User: The target is an FMN-binding domain-containing protein from Marinifilaceae: MKRLRDIIRIVTILVLISGTFATKASDFPKSIQKKIDKEIQKTFTFEDLTMDEIDNLNLDSFNCEGVRDLRLSALKVSNKLIGFACFASSKGKNDFFDYMIVFNEKIEIQKVVVLIYRSSYGGEIMAKSWLNQFEGKVRGEEMEFGKDIDGISGATISAPSMAKGVKSISLLLSELKAKGKI

The starting design is a 74-residue minibinder: MSEILDRFRKQVDDAEDVPDLQDAWVAIKEQFGLTEEDAEQVFGGVAEMDEDEQVKVIRGRLREELDRVEAENQ

In silico complex, binder last:
């Protein structure tokens, strides 16, 4: 165990030496980071887009229902804010799953993507046709599971969990934006 | 029947990632009334694979499921 951890640490250091962004090497596996970058580029087609973590807010203290590991990054082009990428985890039946919400600068949902799903059951929440229900929504409005957001067969735990998480994050970020905190 | 199955086969064949395959699975499941046991046949053990292997394995299993549905409705 100790030897394997030393090897992993050495690889991480080598990556950091070759990299220019401190936050890039520490958040997700490289394959997932590629997926993040690809989905953001599909959403905002700017060549010089940068992602800067907003880490001065202690976001987990705001107690979004069922959400953990909440992180936020500003998306900018030539220092102009164009949107946000929000990363979060919610619980399915047995395991947490990780997802990203892409917002424009007015905190309108542009895209929702499941990044890591760890169970054989409930993975239907990855379906683009289900996730598209969140697009265009703001301020946690019209996101009530079972009323505004349809369930999906097979995902009886993960779908309501994710919908509650997305709703809570949308509301929180809209409030922070209105108060000038982001 | 055969036209519906061909549309699903095309959707499965055209899928580029796991989310596309989940879209296909959801549509197939609704069309043919598939169950949690069928879901285990498609997705069992997949979460531990890397993404490229997940796509290959799920696609193959969805093709097998469509073949099974076709044989049962002869």
């Amino acid at each position: 165990m100790k030897r394997l951890r030393d090897i992993i640490r050495i690889v991480t250091i080598l990556v950091l030496i070759s990299g220019t962004f401190a936050t890039k090497a520490s958040d997700f596996p490289k394959s997932i980071q590629k997926k993040i970058d690809k989905e953001i580029q599909k959403t905002f087609t700017f060549e010089d887009l940068t992602m800067d973590e907003i880490d001065n807010l202690n976001l987990d203290s705001f107690n979004c229902e069922g959400v953990r590991d909440l992180r936020l990054s500003a998306l900018k082009v030539s220092n102009k804010l164009i949107g946000f990428a929000c990363f979060a985890s919610s619980k399915g039946k047995n395991d947490f799953f990780d997802y990203m919400i892409v917002f424009n600068e007015k905190i309108e949902i542009q895209k929702v993507v499941v990044l890591i799903y760890r169970s054989s059951y409930g993975g239907e929440i990855m379906a683009k046709s289900w996730l598209n229900q969140f697009e265009g929504k703001v301020r946690g409005e019209e996101m009530e599971f079972g009323k505004d957001i349809d369930g999906i067969s097979g995902a009886t735990i993960s779908a309501p969990s994710m919908a509650k998480g997305v709703k809570s994050i949308s509301l929180l970020l809209s409030e922070l934006k209105a108060k000038g905190k982001i | 029947m055969s036209e519906i199955l061909d549309r699903f086969r095309k959707q499965v064949d055209d899928a580029e990632d796991v989310p596309d395959l989940q879209d296909a699975w959801v549509a197939i499941k609704e069309q043919f009334g598939l169950t949690e046991e069928d879901a285990e046949q498609v997705f069992g053990g997949v979460a531990e694979m890397d993404e490229d292997e997940q796509v290959k394995v799920i696609r193959g299993r969805l093709r097998e499921e469509l073949d099974r549905v076709e044989a049962e409705n002869q």

Where do they meet?

Reply: Mainly along target residues R118 to S129, a loop and short helical segments, and at nearby I152 and S153. Binder helix 2 lies across this patch. The binder's D17 and D20 form salt bridges with target K128, its W25 and K29 engage target E124, and helix 3 reaches target Y121.

All structures here, and all verdicts on whether binding rises, falls or holds, are computed rather than measured. Each design adds mutations to the incumbent, the best binder so far.

User: What does Q22M+D23V+G45F do?

Reply: It is expected to reduce affinity sharply. Binder Q22 normally hydrogen-bonds to the backbone of target G123, and binder D23 to target K128 and S129. Methionine and valine side chains cannot replace those bonds, while G45F adds bulk to a binder loop near target S120. No reliable bound structure emerges, so these are only possible causes.

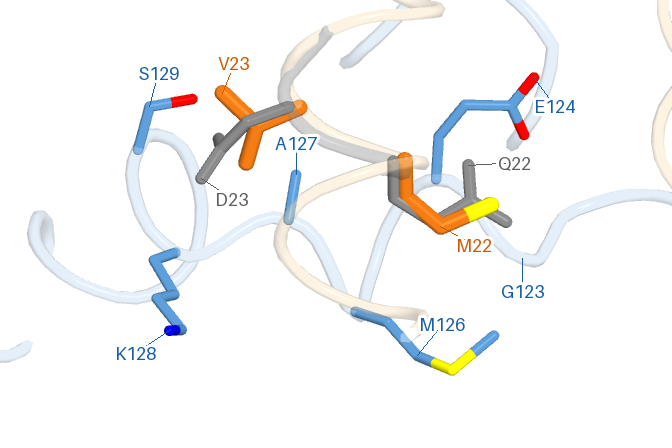
Q22M and D23V overlaid on the earlier pose near target G123, K128 and S129, with old side chains gray, new ones orange and target residues blue. These views use one predicted model apiece and draw its polar contacts as dashes; the text follows the consensus of the predictions, so the two can differ.

User: How about Q22H+E40D+E51D?

Reply: Predicted binding is reduced. Binder H22 still rests on target M126 and A127 but loses the bond to G123, and the shorter binder D40 no longer bonds to target Y121. Binder D51 gains a salt bridge with target K35, though close to the like-charged target E39. The whole binder shifts, and its W25 loses contact with target E124.

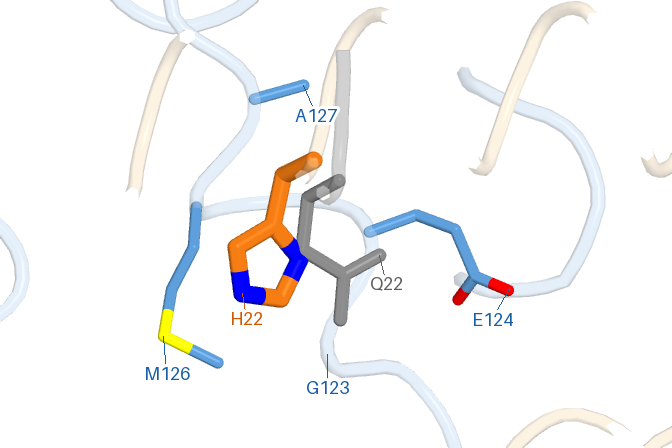
Q22H beside target G123, E124, M126 and A127.

User: And Q22I+K29V+G45Q?

Reply: This design underperforms badly in silico and cannot be placed confidently on the target. Valine cannot keep binder K29's salt bridge to target E124, nor isoleucine binder Q22's bond to target G123. Both also branch next to the backbone, which may strain helix 2.

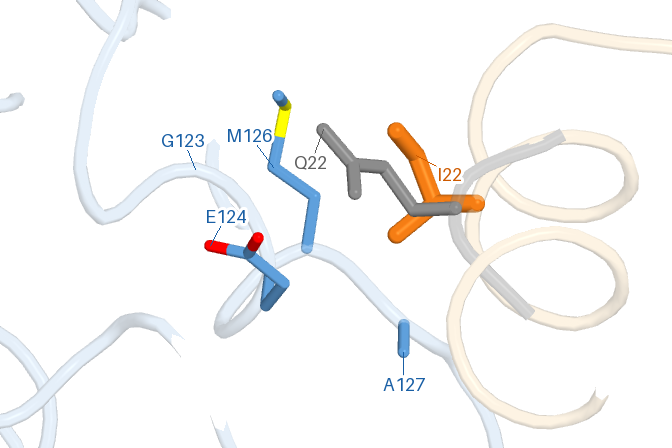
Q22I with target G123, E124, M126 and A127.

User: What happens with D20N+D23N+G44A?

Reply: It ranks far lower, with no dependable pose. Asparagine keeps roughly aspartate's shape but removes its charge, so binder position 20 can no longer form a salt bridge with target K128. That suggests the lysine favors acidic neighbors, although G44A may also disturb the binder loop beside target S120.

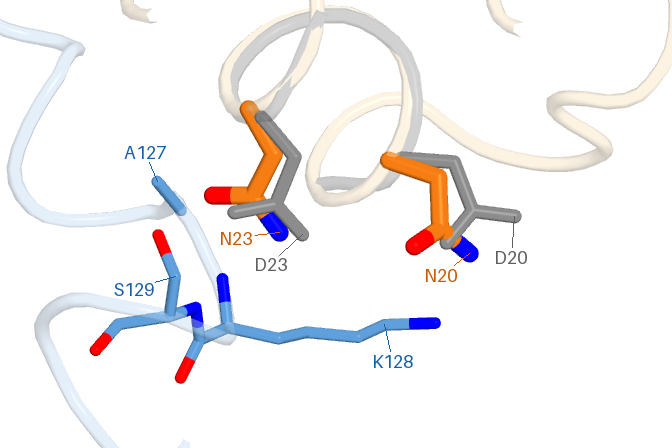
D23N and D20N overlaid on the earlier pose near target A127, K128 and S129.

User: What about V26A+E40R+A47S?

Reply: These mutations are expected to hurt greatly. Alanine shortens binder V26, which packs against target E124 and I152. Arginine reverses the charge of the residue bonded to target Y121, and serine adds polarity at a small contact with target R118. The modelled complex is too uncertain to separate these effects.

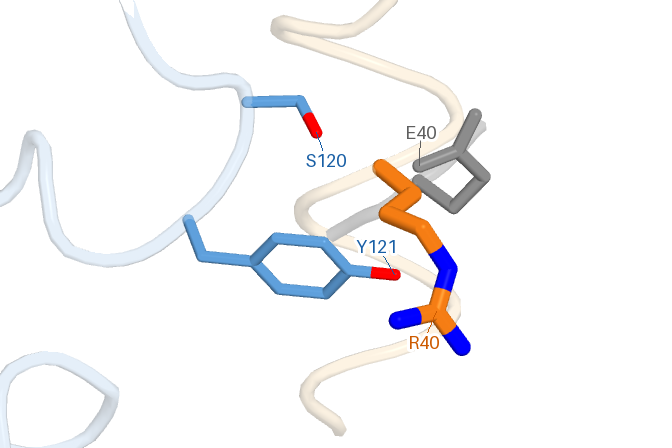
E40R near target S120 and Y121.

User: How does Q31A+E40D+D67A compare?

Reply: Predicted binding is essentially unchanged, and the starting design remains the incumbent. Binder positions 31 and 67 make no lasting target contact before or after. Binder D40 keeps the hydrogen bond to target Y121 this time and also packs against it, so a shorter acid appears tolerable in this setting.

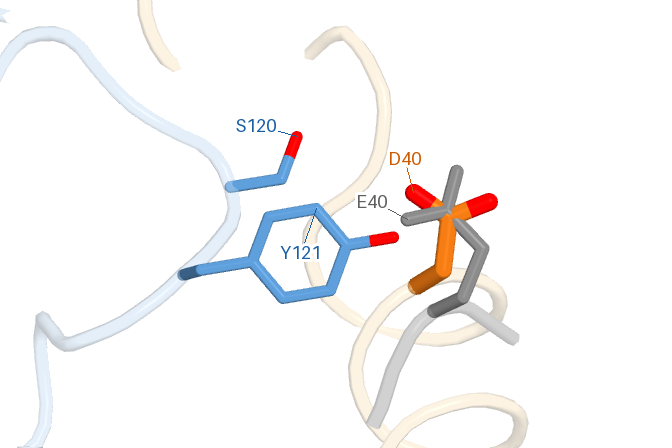
E40D near target S120 and Y121.

User: What comes of P19N+D20W+K29N?

Reply: It underperforms in silico. Binder N19 exchanges proline's contact with target K128 for hydrogen bonds to target K35 and the V114 backbone, plus packing on M126. However, target K128 loses its salt bridges with binder positions 17 and 20, and target E124 loses its bridge with binder position 29. The new tryptophan finds no steady partner. The lost charge pairs plausibly outweigh the gains.

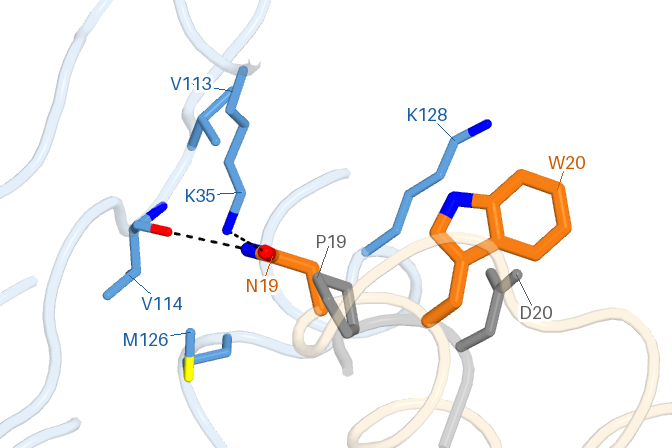
P19N and D20W with target K35, V114, M126 and K128.

User: And D20E+K29L+E40K?

Reply: Predicted binding is greatly reduced, and no clear pose is found. D20E lengthens the acid facing target K128, K29L removes a charged partner of target E124, and E40K reverses the charge beside target Y121. Any of these could contribute.

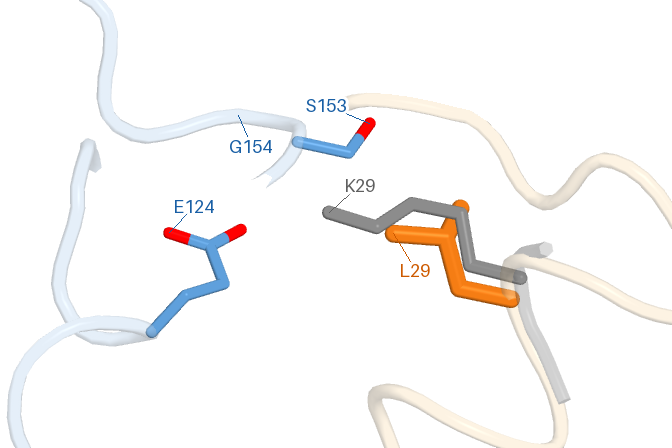
K29L near target E124, S153 and G154.

User: What does Q22F+V26S+G44A give?

Reply: A design that ranks far lower. Phenylalanine gives up binder Q22's hydrogen bond, serine replaces the nonpolar contact with target I152 with a small polar group, and the binder loop loses a flexible glycine. With three mutations and no trustworthy bound model, none can be blamed alone.

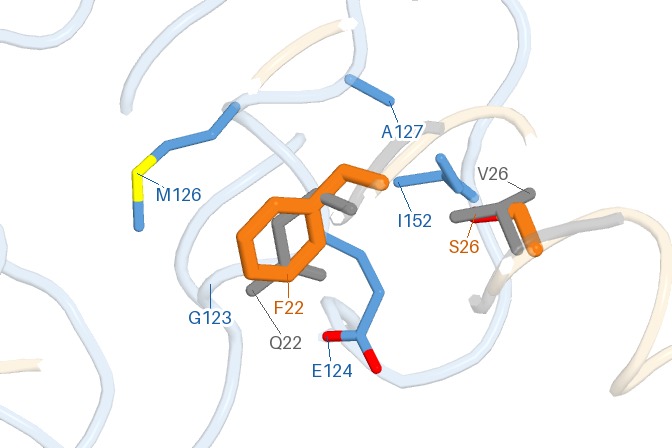
Q22F and V26S with target G123, E124, M126, A127 and I152.

User: How about D20F+Q22L+E40K?

Reply: This is expected to reduce affinity substantially, and the binder's placement is unresolved. Nonpolar side chains replace the salt bridge to target K128 and the hydrogen bond to target G123. The binder also becomes less negative, which may suit this lysine-bearing surface poorly.

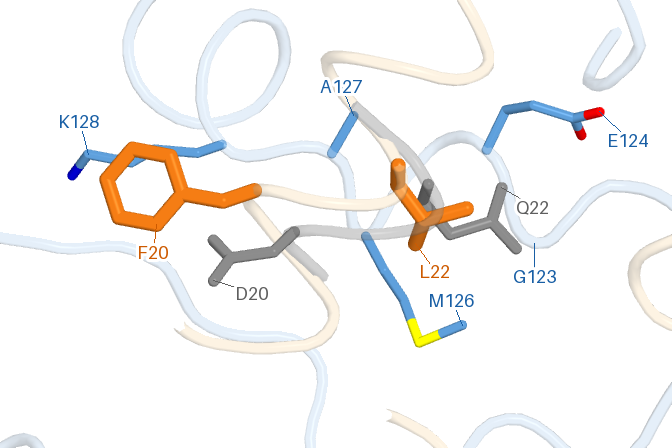
Q22L and D20F near target G123, M126, A127 and K128.

User: What about P19E+Q22Y+E65I?

Reply: It outperforms the starting design in silico and becomes the incumbent. Where proline only packed against target K128, binder E19 adds a backbone-to-backbone hydrogen bond with it, plausibly because glutamate has the backbone NH that proline lacks. It also forms a salt bridge with target K35, despite target E39 nearby.

Binder Y22 loses glutamine's hydrogen bond but spreads its ring over target G123, E124, M126 and A127. Binder D17 gains a bridge to target K42, while binder I65 stays off the interface. Positions 19 and 22 are the likelier contributors, though neither is isolated.

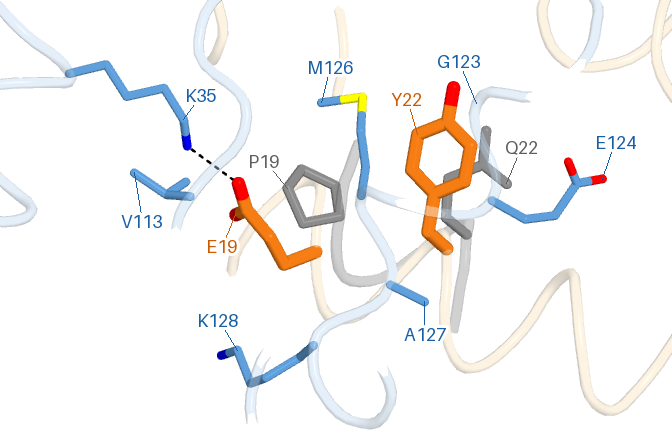
P19E and Q22Y with target K35, V113, G123, E124, M126, A127 and K128.

User: What does E19F+D23E+A47D do to that incumbent?

Reply: It is expected to hurt severely. Binder F19 packs against target K35, V114, L115 and M126 but loses the salt bridge and backbone bond, and binder D17 loses its bridges to target K42 and K128. Binder E23 retains aspartate's hydrogen bonds, and binder D47 adds one to target S120. Extra packing seems a poor substitute for the charge pairs.

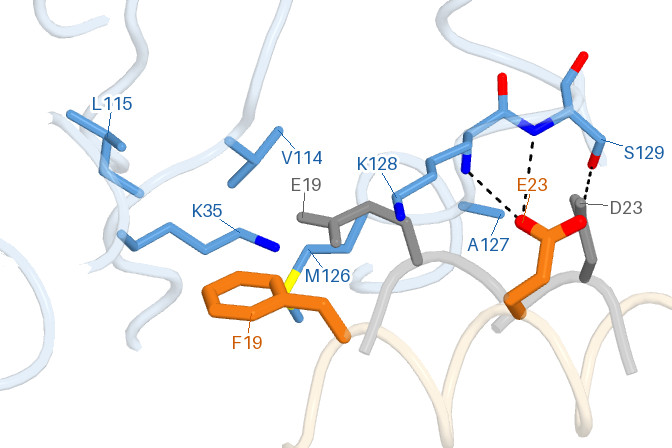
E19F and D23E with target K35, V114, L115, M126, K128 and S129.

User: And Y22F+K29A+F43Y?

Reply: Predicted binding is improved, making this the new incumbent. Binder F43 only grazed target S120. Tyrosine there packs against target S120, G123 and E124 and hydrogen-bonds to E124 and the backbone of G122 and G123, so its added hydroxyl is a plausible, though not isolated, source of the gain.

Binder F22 keeps the same packing partners, suggesting that the ring matters there more than the hydroxyl. Binder A29 gives up lysine's bonds to target E124 and S153, which appear dispensable in this combination.

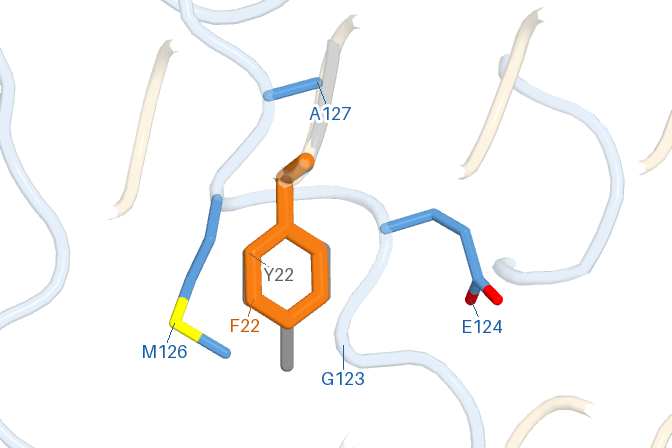
Y22F beside target G123, E124, M126 and A127.

User: How does D17E+E36M+D50T fare?

Reply: It ranks far below the incumbent and yields no convincing complex. Lengthening binder D17 may misalign its bridges to target K42 and K128. E36M alters a residue resting on target Y121, and D50T removes an acid that only brushes target S31. These contacts do not clearly explain so large a drop.

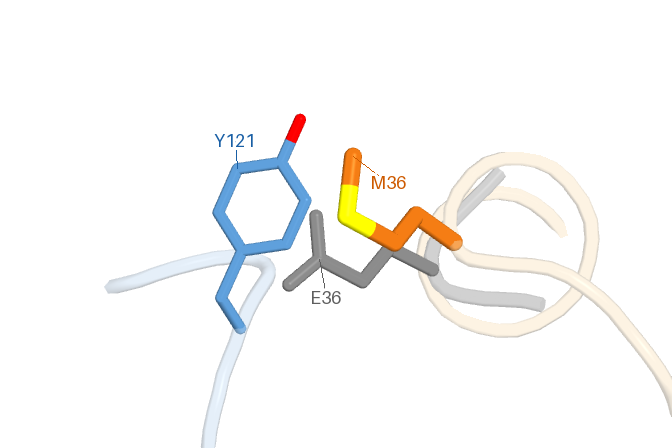
E36M overlaid on the earlier pose beside target Y121.

User: What happens with Y43F+G44A+E51R?

Reply: Predicted binding is strongly reduced. Without its hydroxyl, binder position 43 loses its hydrogen bonds and again hardly reaches target S120. In the incumbent, binder E51 pairs with target K35 and K38. Arginine instead puts a positive charge beside target K35, although it bonds to the backbone of target V114 and L115. Binder E19 also loses its backbone bond to target K128, while binder position 44 stays marginal.

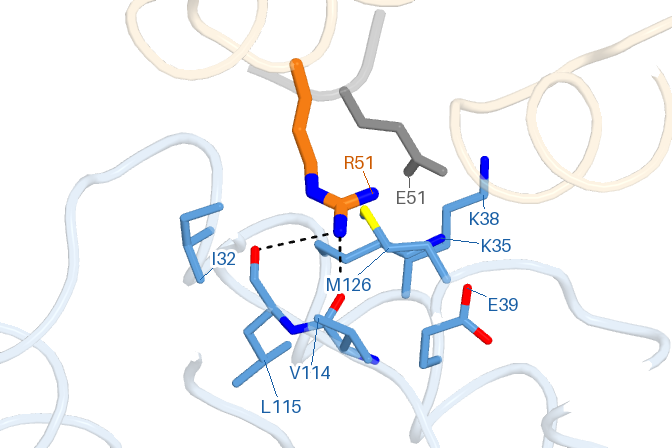
E51R with target I32, K35, K38, E39, V114 and L115.

User: And E19D+D23E+A47E?

Reply: This design underperforms by a wide margin in silico, with no reliable pose. E19D and D23E keep their charges but change their reach, which could upset the bonds to target K35, K128 and S129. A47E also adds bulk and charge near target Y117 and R118, so the cause remains uncertain.

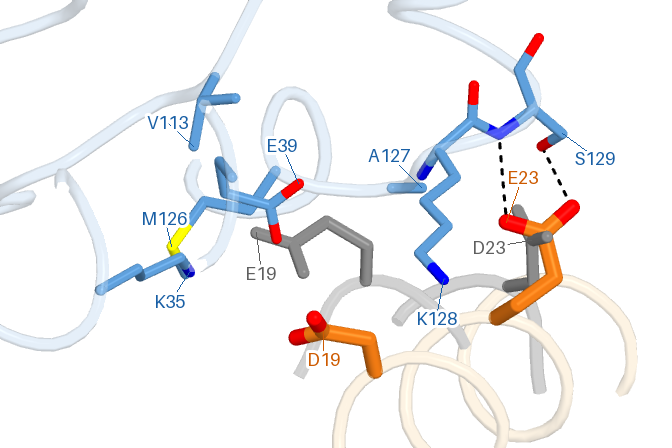
E19D and D23E with target K35, E39, K128 and S129.

User: Which design is best overall?

Reply: The incumbent carrying P19E+Q22F+K29A+F43Y+E65I. Together these mutations are expected to enhance affinity over the start, and the interface is modelled with confidence. Its sequence is: MSEILDRFRKQVDDAEDVEDLFDAWVAIAEQFGLTEEDAEQVYGGVAEMDEDEQVKVIRGRLREILDRVEAENQ

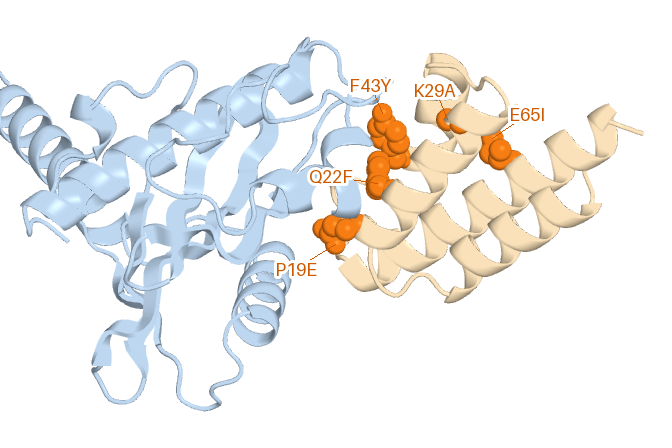
The final complex, with the target pale blue, the binder pale orange and side chains that differ from the start as orange spheres.

User: What does this target want from a binder?

Reply: The predictions favor acids facing the target's lysines. Binder D17 and D20 pair with target K128, and D17 also with target K42. Binder E19, E51 and D52 serve the target helix bearing K34, K35 and K38, while binder D23 hydrogen-bonds to target K128 and S129.

They also favor an aromatic ring at binder position 22, lying over target G123 to A127, and tyrosine at binder position 43, bonding to target G122, G123 and E124. Binder W25 and V26 complete the packing around target E124 and I152, whereas binder position 29 can be small.

Designs rank lower when they put a positive charge at binder position 40 or 51, shrink binder V26, replace binder G44 or G45, or alter binder D17, D20 or D23, even to glutamate. Those mutations always come with others, so they are changes to avoid provisionally rather than proven individual faults.